# A nanobody against a Nocardiopsis pilus assembly protein

The surface this nanobody covers on its target, a pilus assembly protein from Nocardiopsis, is mostly helical. Acidic and basic side chains alternate along it with small residues and a leucine. Structures and outcomes here are all computed, so each verdict reflects a predicted interface and no affinity has been measured.

Target sequence: MFVMLLGILQYGLWAHAHHRAQAVATEALAAARAFGGSAGEGRSRGHALAEDLGGTVLRDVRVRVERGDATTSTRVDGTAISLVPGWNPSVSTTLSGPTEHVDGAAR

Starting nanobody: QVQLQESGGGLVQPGGSLRLSCAASGSTFRISTMGWYRQAPGKQRELVAAITRGGRTDYADSVKGRFTISRDNAKNTVYLQMNSLKPEDTAVYYCTAIPSAYSIRYWGQGTQVTVSS

Numbering runs sequentially along each chain and follows no antibody convention. Each round makes a mutation in the incumbent, the best design so far, and compares the two.

## Round 1: A101L

In the nanobody's CDR3 loop, A101 rests against target A48 and L49, and its backbone hydrogen-bonds to target R45 and D52. With leucine here, the design comes out far behind in the prediction. The variant cannot be placed reliably on the target, which suggests that this arrangement leaves little room for a larger side chain.

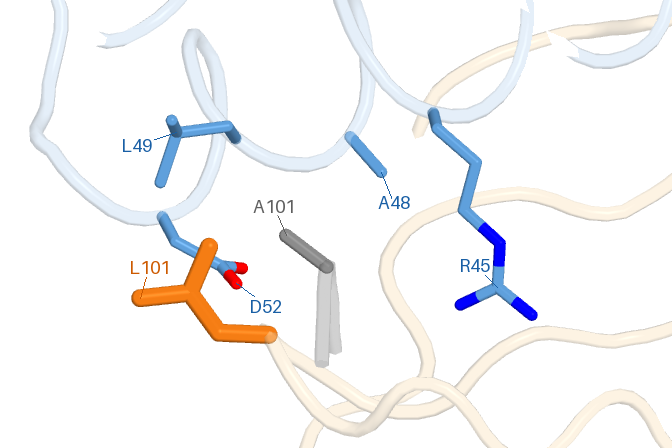
A101L laid onto the earlier pose near target R45, A48, L49 and D52, with the old side chain gray, the new one orange and target residues blue. Each close-up shows one of several predicted models, with close polar atoms joined by dashes; a bond that most other predictions lack is treated as absent in the text.

## Round 2: R105E

Nanobody R105, also in CDR3, forms a salt bridge with target E41 and a hydrogen bond to S44, while lying near the like charge of R45. Glutamate puts the design far behind, again with no dependable binding geometry. Reversing the charge probably turns attraction to E41 into repulsion. The starting design remains the incumbent.

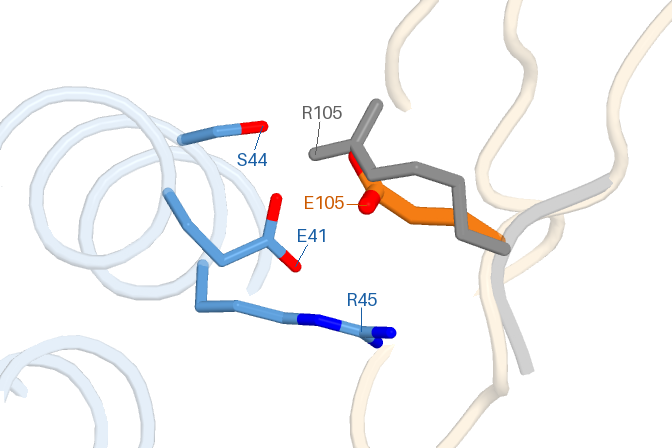
R105E laid onto the earlier pose near target E41, S44 and R45.

## Round 3: R56Y

In CDR2, nanobody R56 lies against target H47 and hydrogen-bonds to the backbone of V61. The tyrosine variant comes out ahead in the prediction and becomes the incumbent.

Y56 contacts target R43, S44 and H47. Its ring plausibly covers this patch better, without bringing a positive charge near R43. The gain comes even though nanobody S32 and A101 lose their contacts with target A48, and R105 its hydrogen bond to S44.

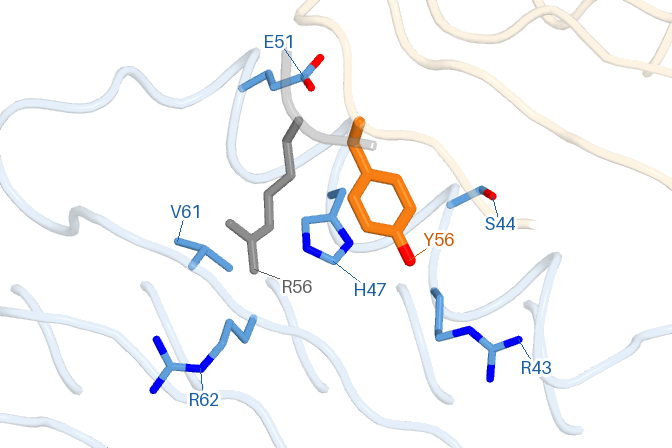
R56Y with target R43, S44, H47, E51, V61 and R62.

## Round 4: Y56D

Aspartate replaces the nanobody's new tyrosine, which spans target R43, S44 and H47. This variant falls far behind the incumbent. D56 holds no lasting contact and the nanobody shifts, bringing its S32 and A101 against target A48 and its T52 against H47. A negative charge might seem suited to R43, but the short side chain apparently cannot replace the ring's broad surface.

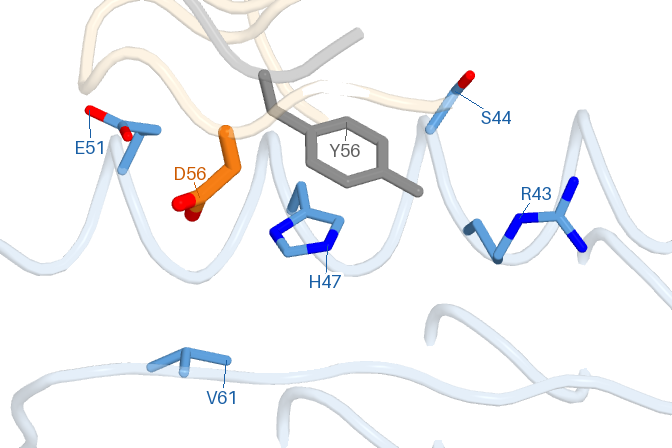
Y56D with target R43, S44, H47, E51 and V61.

## Round 5: A101L

Leucine is tried at nanobody position 101 again, now alongside Y56, where the alanine makes a backbone hydrogen bond to target R45. The prediction comes out about level, and alanine stays.

L101 keeps that bond and adds contact with target L49, while nanobody R105 no longer sits close to R45. The contrast with round 1 suggests that R56Y has altered how CDR3 seats, leaving more room. A mutation's effect depends on the design that receives it.

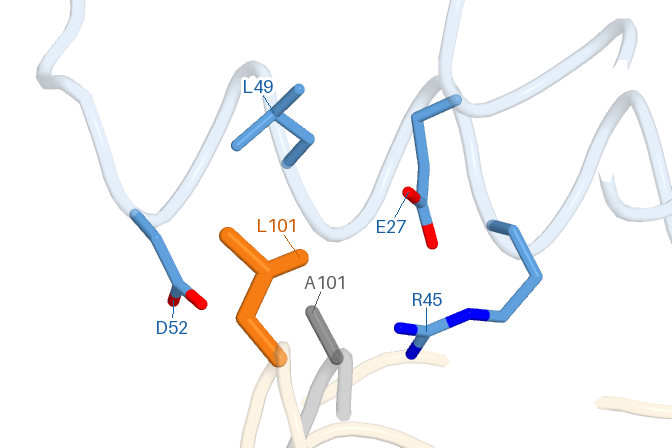
A101L with target E27, R45, L49 and D52.

## Round 6: D58E

Nanobody D58, in CDR2, lies against target R43 and forms a salt bridge with it. Glutamate comes out ahead, and D58E joins R56Y in the incumbent.

E58 preserves the bridge and also touches target G40 and S44, while the nanobody's framework residue L47 gains contact with E41. The extra methylene probably lets the same charge reach its partner with more surface laid against the helix.

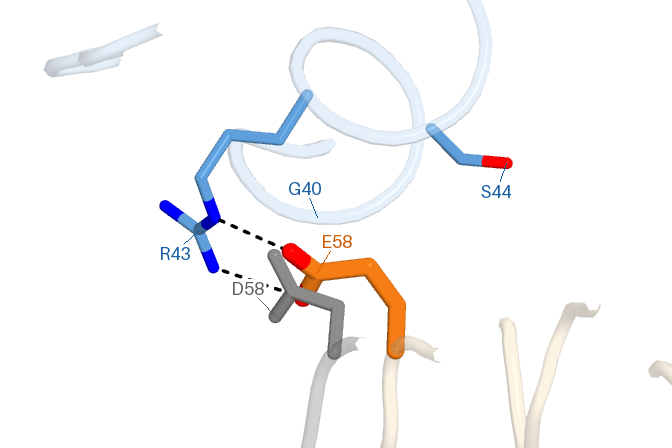
D58E with target G40, R43 and S44.

## Round 7: S103L

In the incumbent, CDR3 residue S103 only grazes target R45. Changing it to leucine leaves the design behind in the prediction. L103 finds no consistent partner, and nanobody A101 loses its backbone hydrogen bond to R45. The bulkier residue may disturb the loop while adding nothing to the interface.

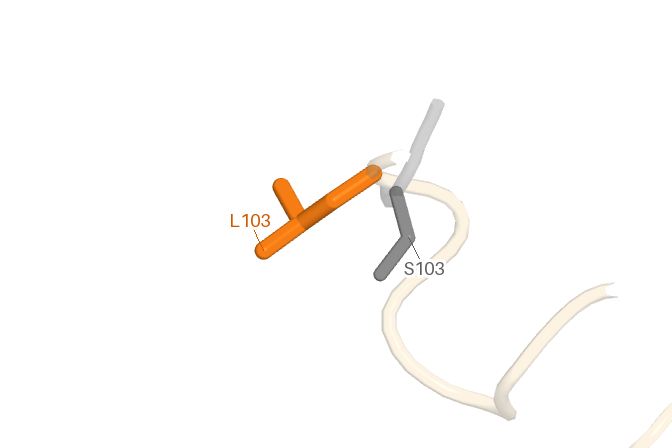
S103L, with no target residue near enough to be drawn.

## Round 8: T33L

Nanobody T33, in CDR1, makes only glancing contact with target S44 and A48. The prediction puts leucine ahead, and the incumbent now carries T33L/R56Y/D58E.

L33 settles against target S44 and R45. Nanobody Y37 gains packing with target E41, and T52 with H47 and E51, while Y56 loses S44 and A101 loses its backbone bond to R45. Leucine likely fills space that threonine leaves open, since an arginine's aliphatic stem can partner a nonpolar side chain. The A101 bond is evidently dispensable here, so its loss alone may not explain round 7.

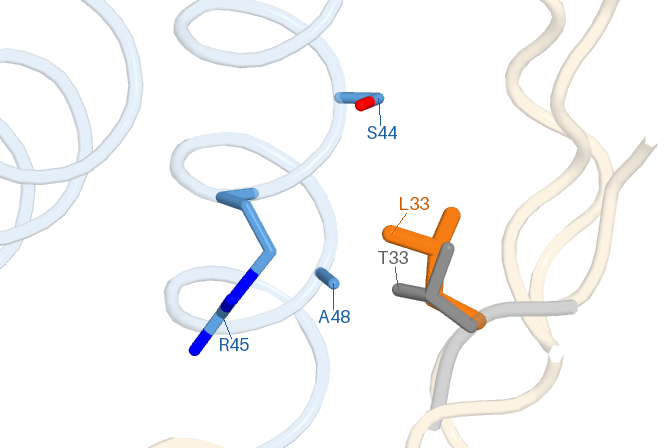
T33L with target S44, R45 and A48.

## Round 9: R105Y

By now nanobody R105 has no salt bridge to target E41 and simply lies near the positive R45. Tyrosine makes no clear difference to the prediction, so arginine is retained. Y105 rests against R45 and removes the meeting of like charges, which suggests that this repulsion costs little.

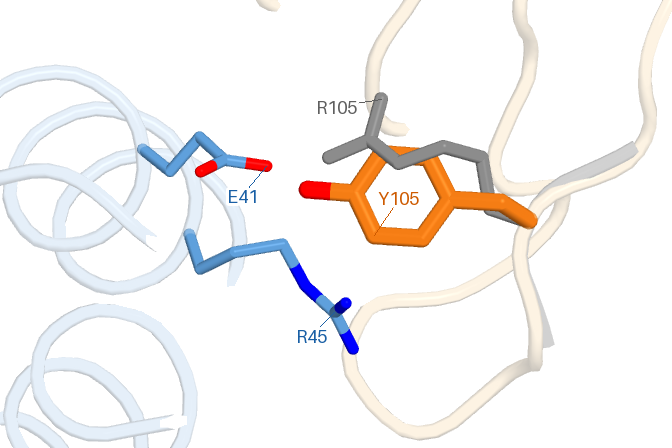
R105Y with target E41 and R45.

## Round 10: Y102F

The nanobody's CDR3 residue Y102 leans on target L49. Phenylalanine comes out level with the incumbent and is not adopted. F102 keeps the same contact, so the tyrosine hydroxyl appears to contribute little.

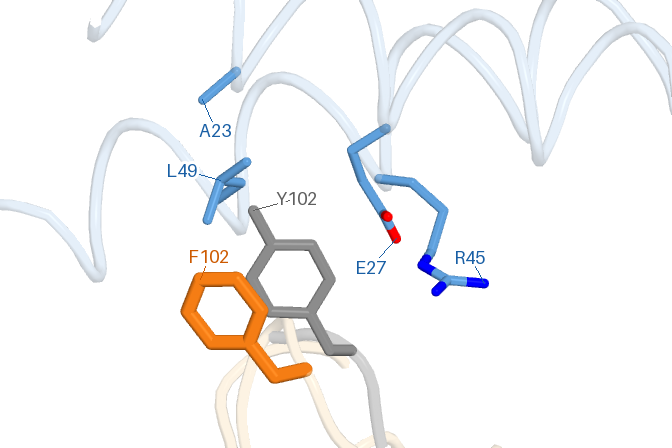
Y102F with target A23, E27, R45 and L49.

## Round 11: G54S

Nanobody G54, in CDR2, hydrogen-bonds to target E51 through its backbone. The serine variant finishes about even, and glycine stays. S54 retains the backbone bond and adds side-chain hydrogen bonding and packing with E51. These bring no evident benefit, perhaps because water serves an exposed carboxylate about as well as a hydroxyl does.

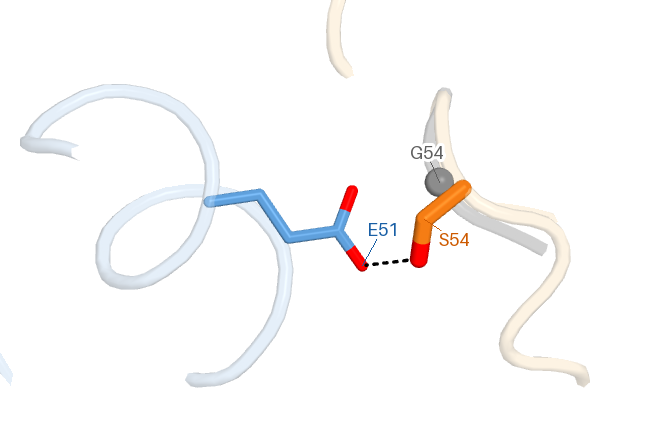
G54S with target E51.

## Round 12: Y102S

Serine removes the whole ring that nanobody Y102 sets against target L49. The prediction is essentially unchanged, as is the incumbent. S102 has no persistent contact, while nanobody S100 gains a hydrogen bond to target D52 and A101 loses its packing there. Either these changes offset one another or the ring matters little.

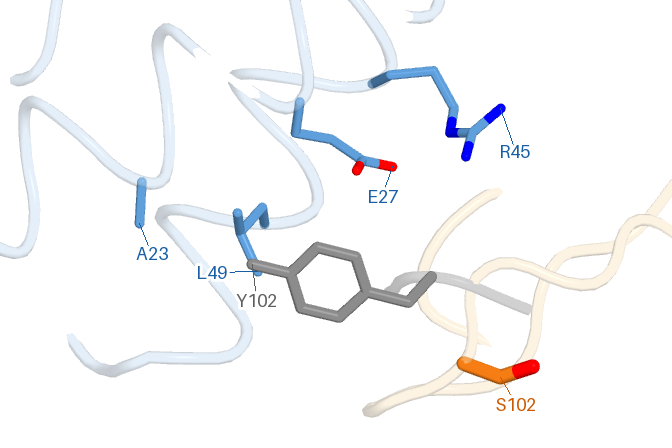
Y102S with target A23, E27, R45 and L49.

## Round 13: R105Q

Glutamine removes the charge of nanobody R105, which sits near target R45. The design comes out neither ahead nor behind and is set aside. Q105 merely brushes R45. Together with R105Y, this implies that the position matters little without the E41 salt bridge that the starting design has in round 2.

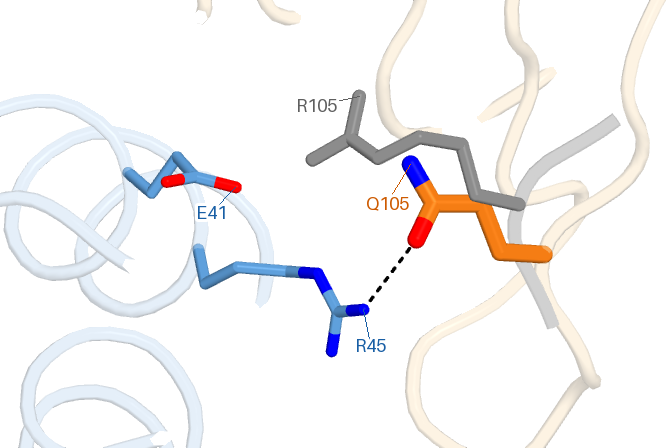
R105Q with target E41 and R45.

## Round 14: Y102D

An acid now replaces nanobody Y102, the ring beside target L49. The result is a near tie, and tyrosine remains. D102 makes no sustained contact, and nanobody A101 again loses its packing with target D52. With aromatic, small polar and acidic residues all faring alike, position 102 looks peripheral.

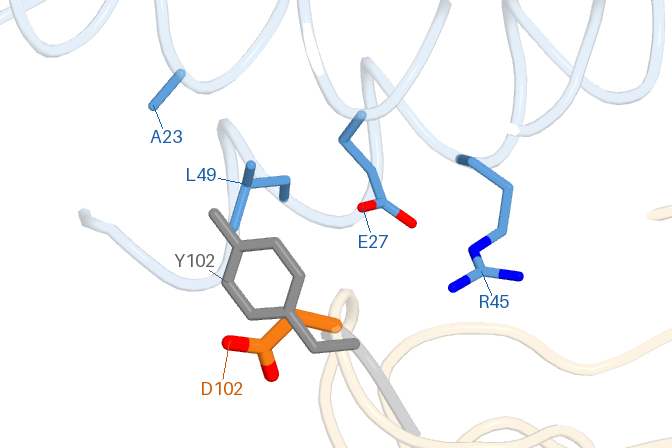
Y102D with target A23, E27, R45 and L49.

## Round 15: G54P

Proline takes the place of nanobody G54, whose backbone hydrogen-bonds to target E51. The variant comes out behind in the prediction.

P54 touches E51 but has no backbone NH to donate. Nanobody A101 regains its bond to target R45 and loses packing with D52. Since serine keeps the bond to E51 and is tolerated, the missing donor is a likely cause, although proline's rigidity could also strain the loop.

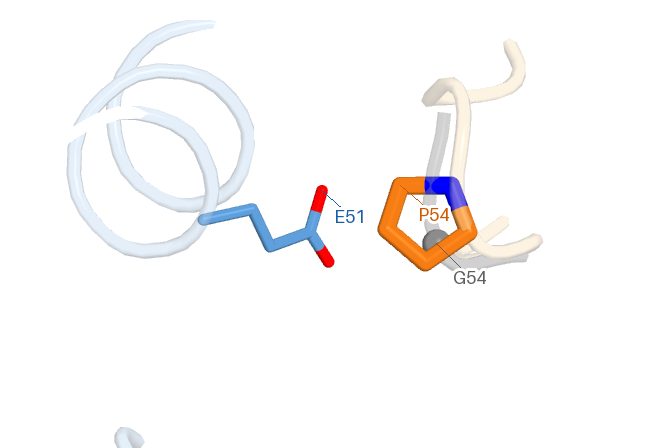
G54P with target E51.

## Round 16: A50L

Nanobody A50, in CDR2, only just reaches target S44. Leucine leaves the prediction about where it stands and is not carried forward. L50 contacts target E41 and S44, and nanobody Y56 regains S44. However, nanobody Y37 and L47 lose packing with E41, and E58 with S44, so the larger residue seems mainly to redistribute contact among neighbours.

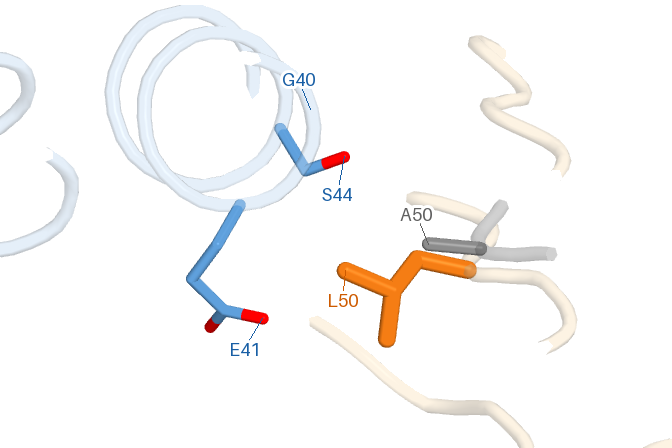
A50L with target G40, E41 and S44.

## Round 17: G55S

In CDR2, nanobody G55 is in marginal contact with target E51. Serine comes out on a par with glycine, so the incumbent stands. S55 is just as loosely engaged, and its hydroxyl apparently finds nothing useful to do.

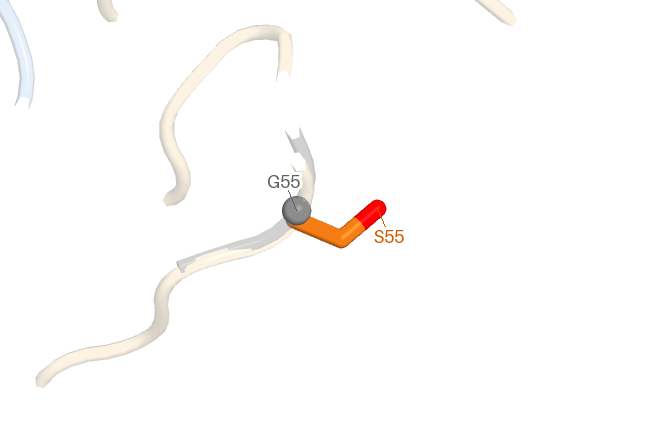
G55S, with no target residue near enough to be drawn.

## Round 18: Y56S

Nanobody Y56 now lies against target H47. Shortening it to serine puts the design behind in the prediction. S56 only skims target H47 and E51. As with aspartate, a short side chain seems unable to cover the surface that the ring reaches.

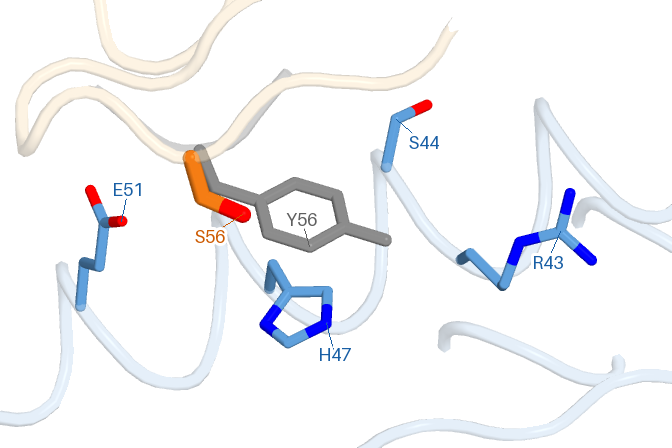
Y56S with target R43, S44, H47 and E51.

## The resulting design

The best design overall carries T33L/R56Y/D58E. It comes out far ahead of the starting nanobody in the prediction, with a confidently modelled interface.

Final nanobody: QVQLQESGGGLVQPGGSLRLSCAASGSTFRISLMGWYRQAPGKQRELVAAITRGGYTEYADSVKGRFTISRDNAKNTVYLQMNSLKPEDTAVYYCTAIPSAYSIRYWGQGTQVTVSS

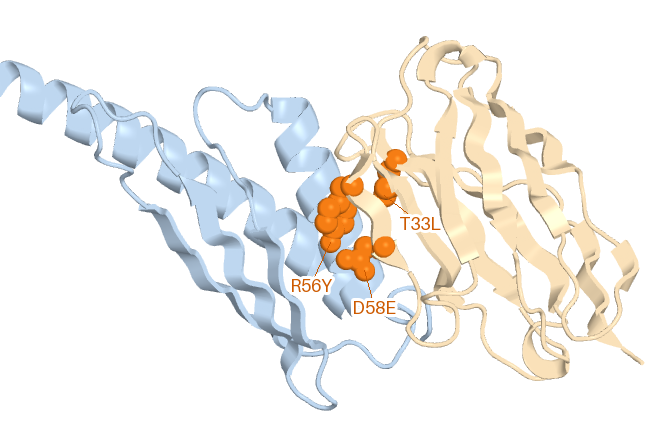
The whole final complex, with the target pale blue, the nanobody pale orange and the side chains that differ from the start as orange spheres.

## What this target wants from a binder

The predictions favor close coverage of the target's helical face from G40 to D52. On the nanobody, that means leucine at 33 against target S44 and R45, an aromatic ring at 56 against H47, and glutamate at 58, long enough to touch G40 and S44 while pairing with R43. Position 54 is best served by a residue that can donate a backbone hydrogen bond to target E51, as glycine and serine do.

Other nanobody residues support the modelled interface but are never varied. Y37 and L47 meet target E41, T52 hydrogen-bonds to E51, and I98 lies against R45. S32 and R53 engage target D52, by a hydrogen bond and a salt bridge respectively. Nanobody positions 50, 55, 102 and 105 tolerate the mutations tried in the improved design, without gain.

The predictions disfavor short side chains at nanobody position 56, proline at 54 and leucine at 103. In the starting design they also strongly disfavor leucine at 101 and glutamate at 105, near target E41. Added bulk is favored where it appears to fill open space against the helix, and offers little where it only takes over a neighbour's contacts.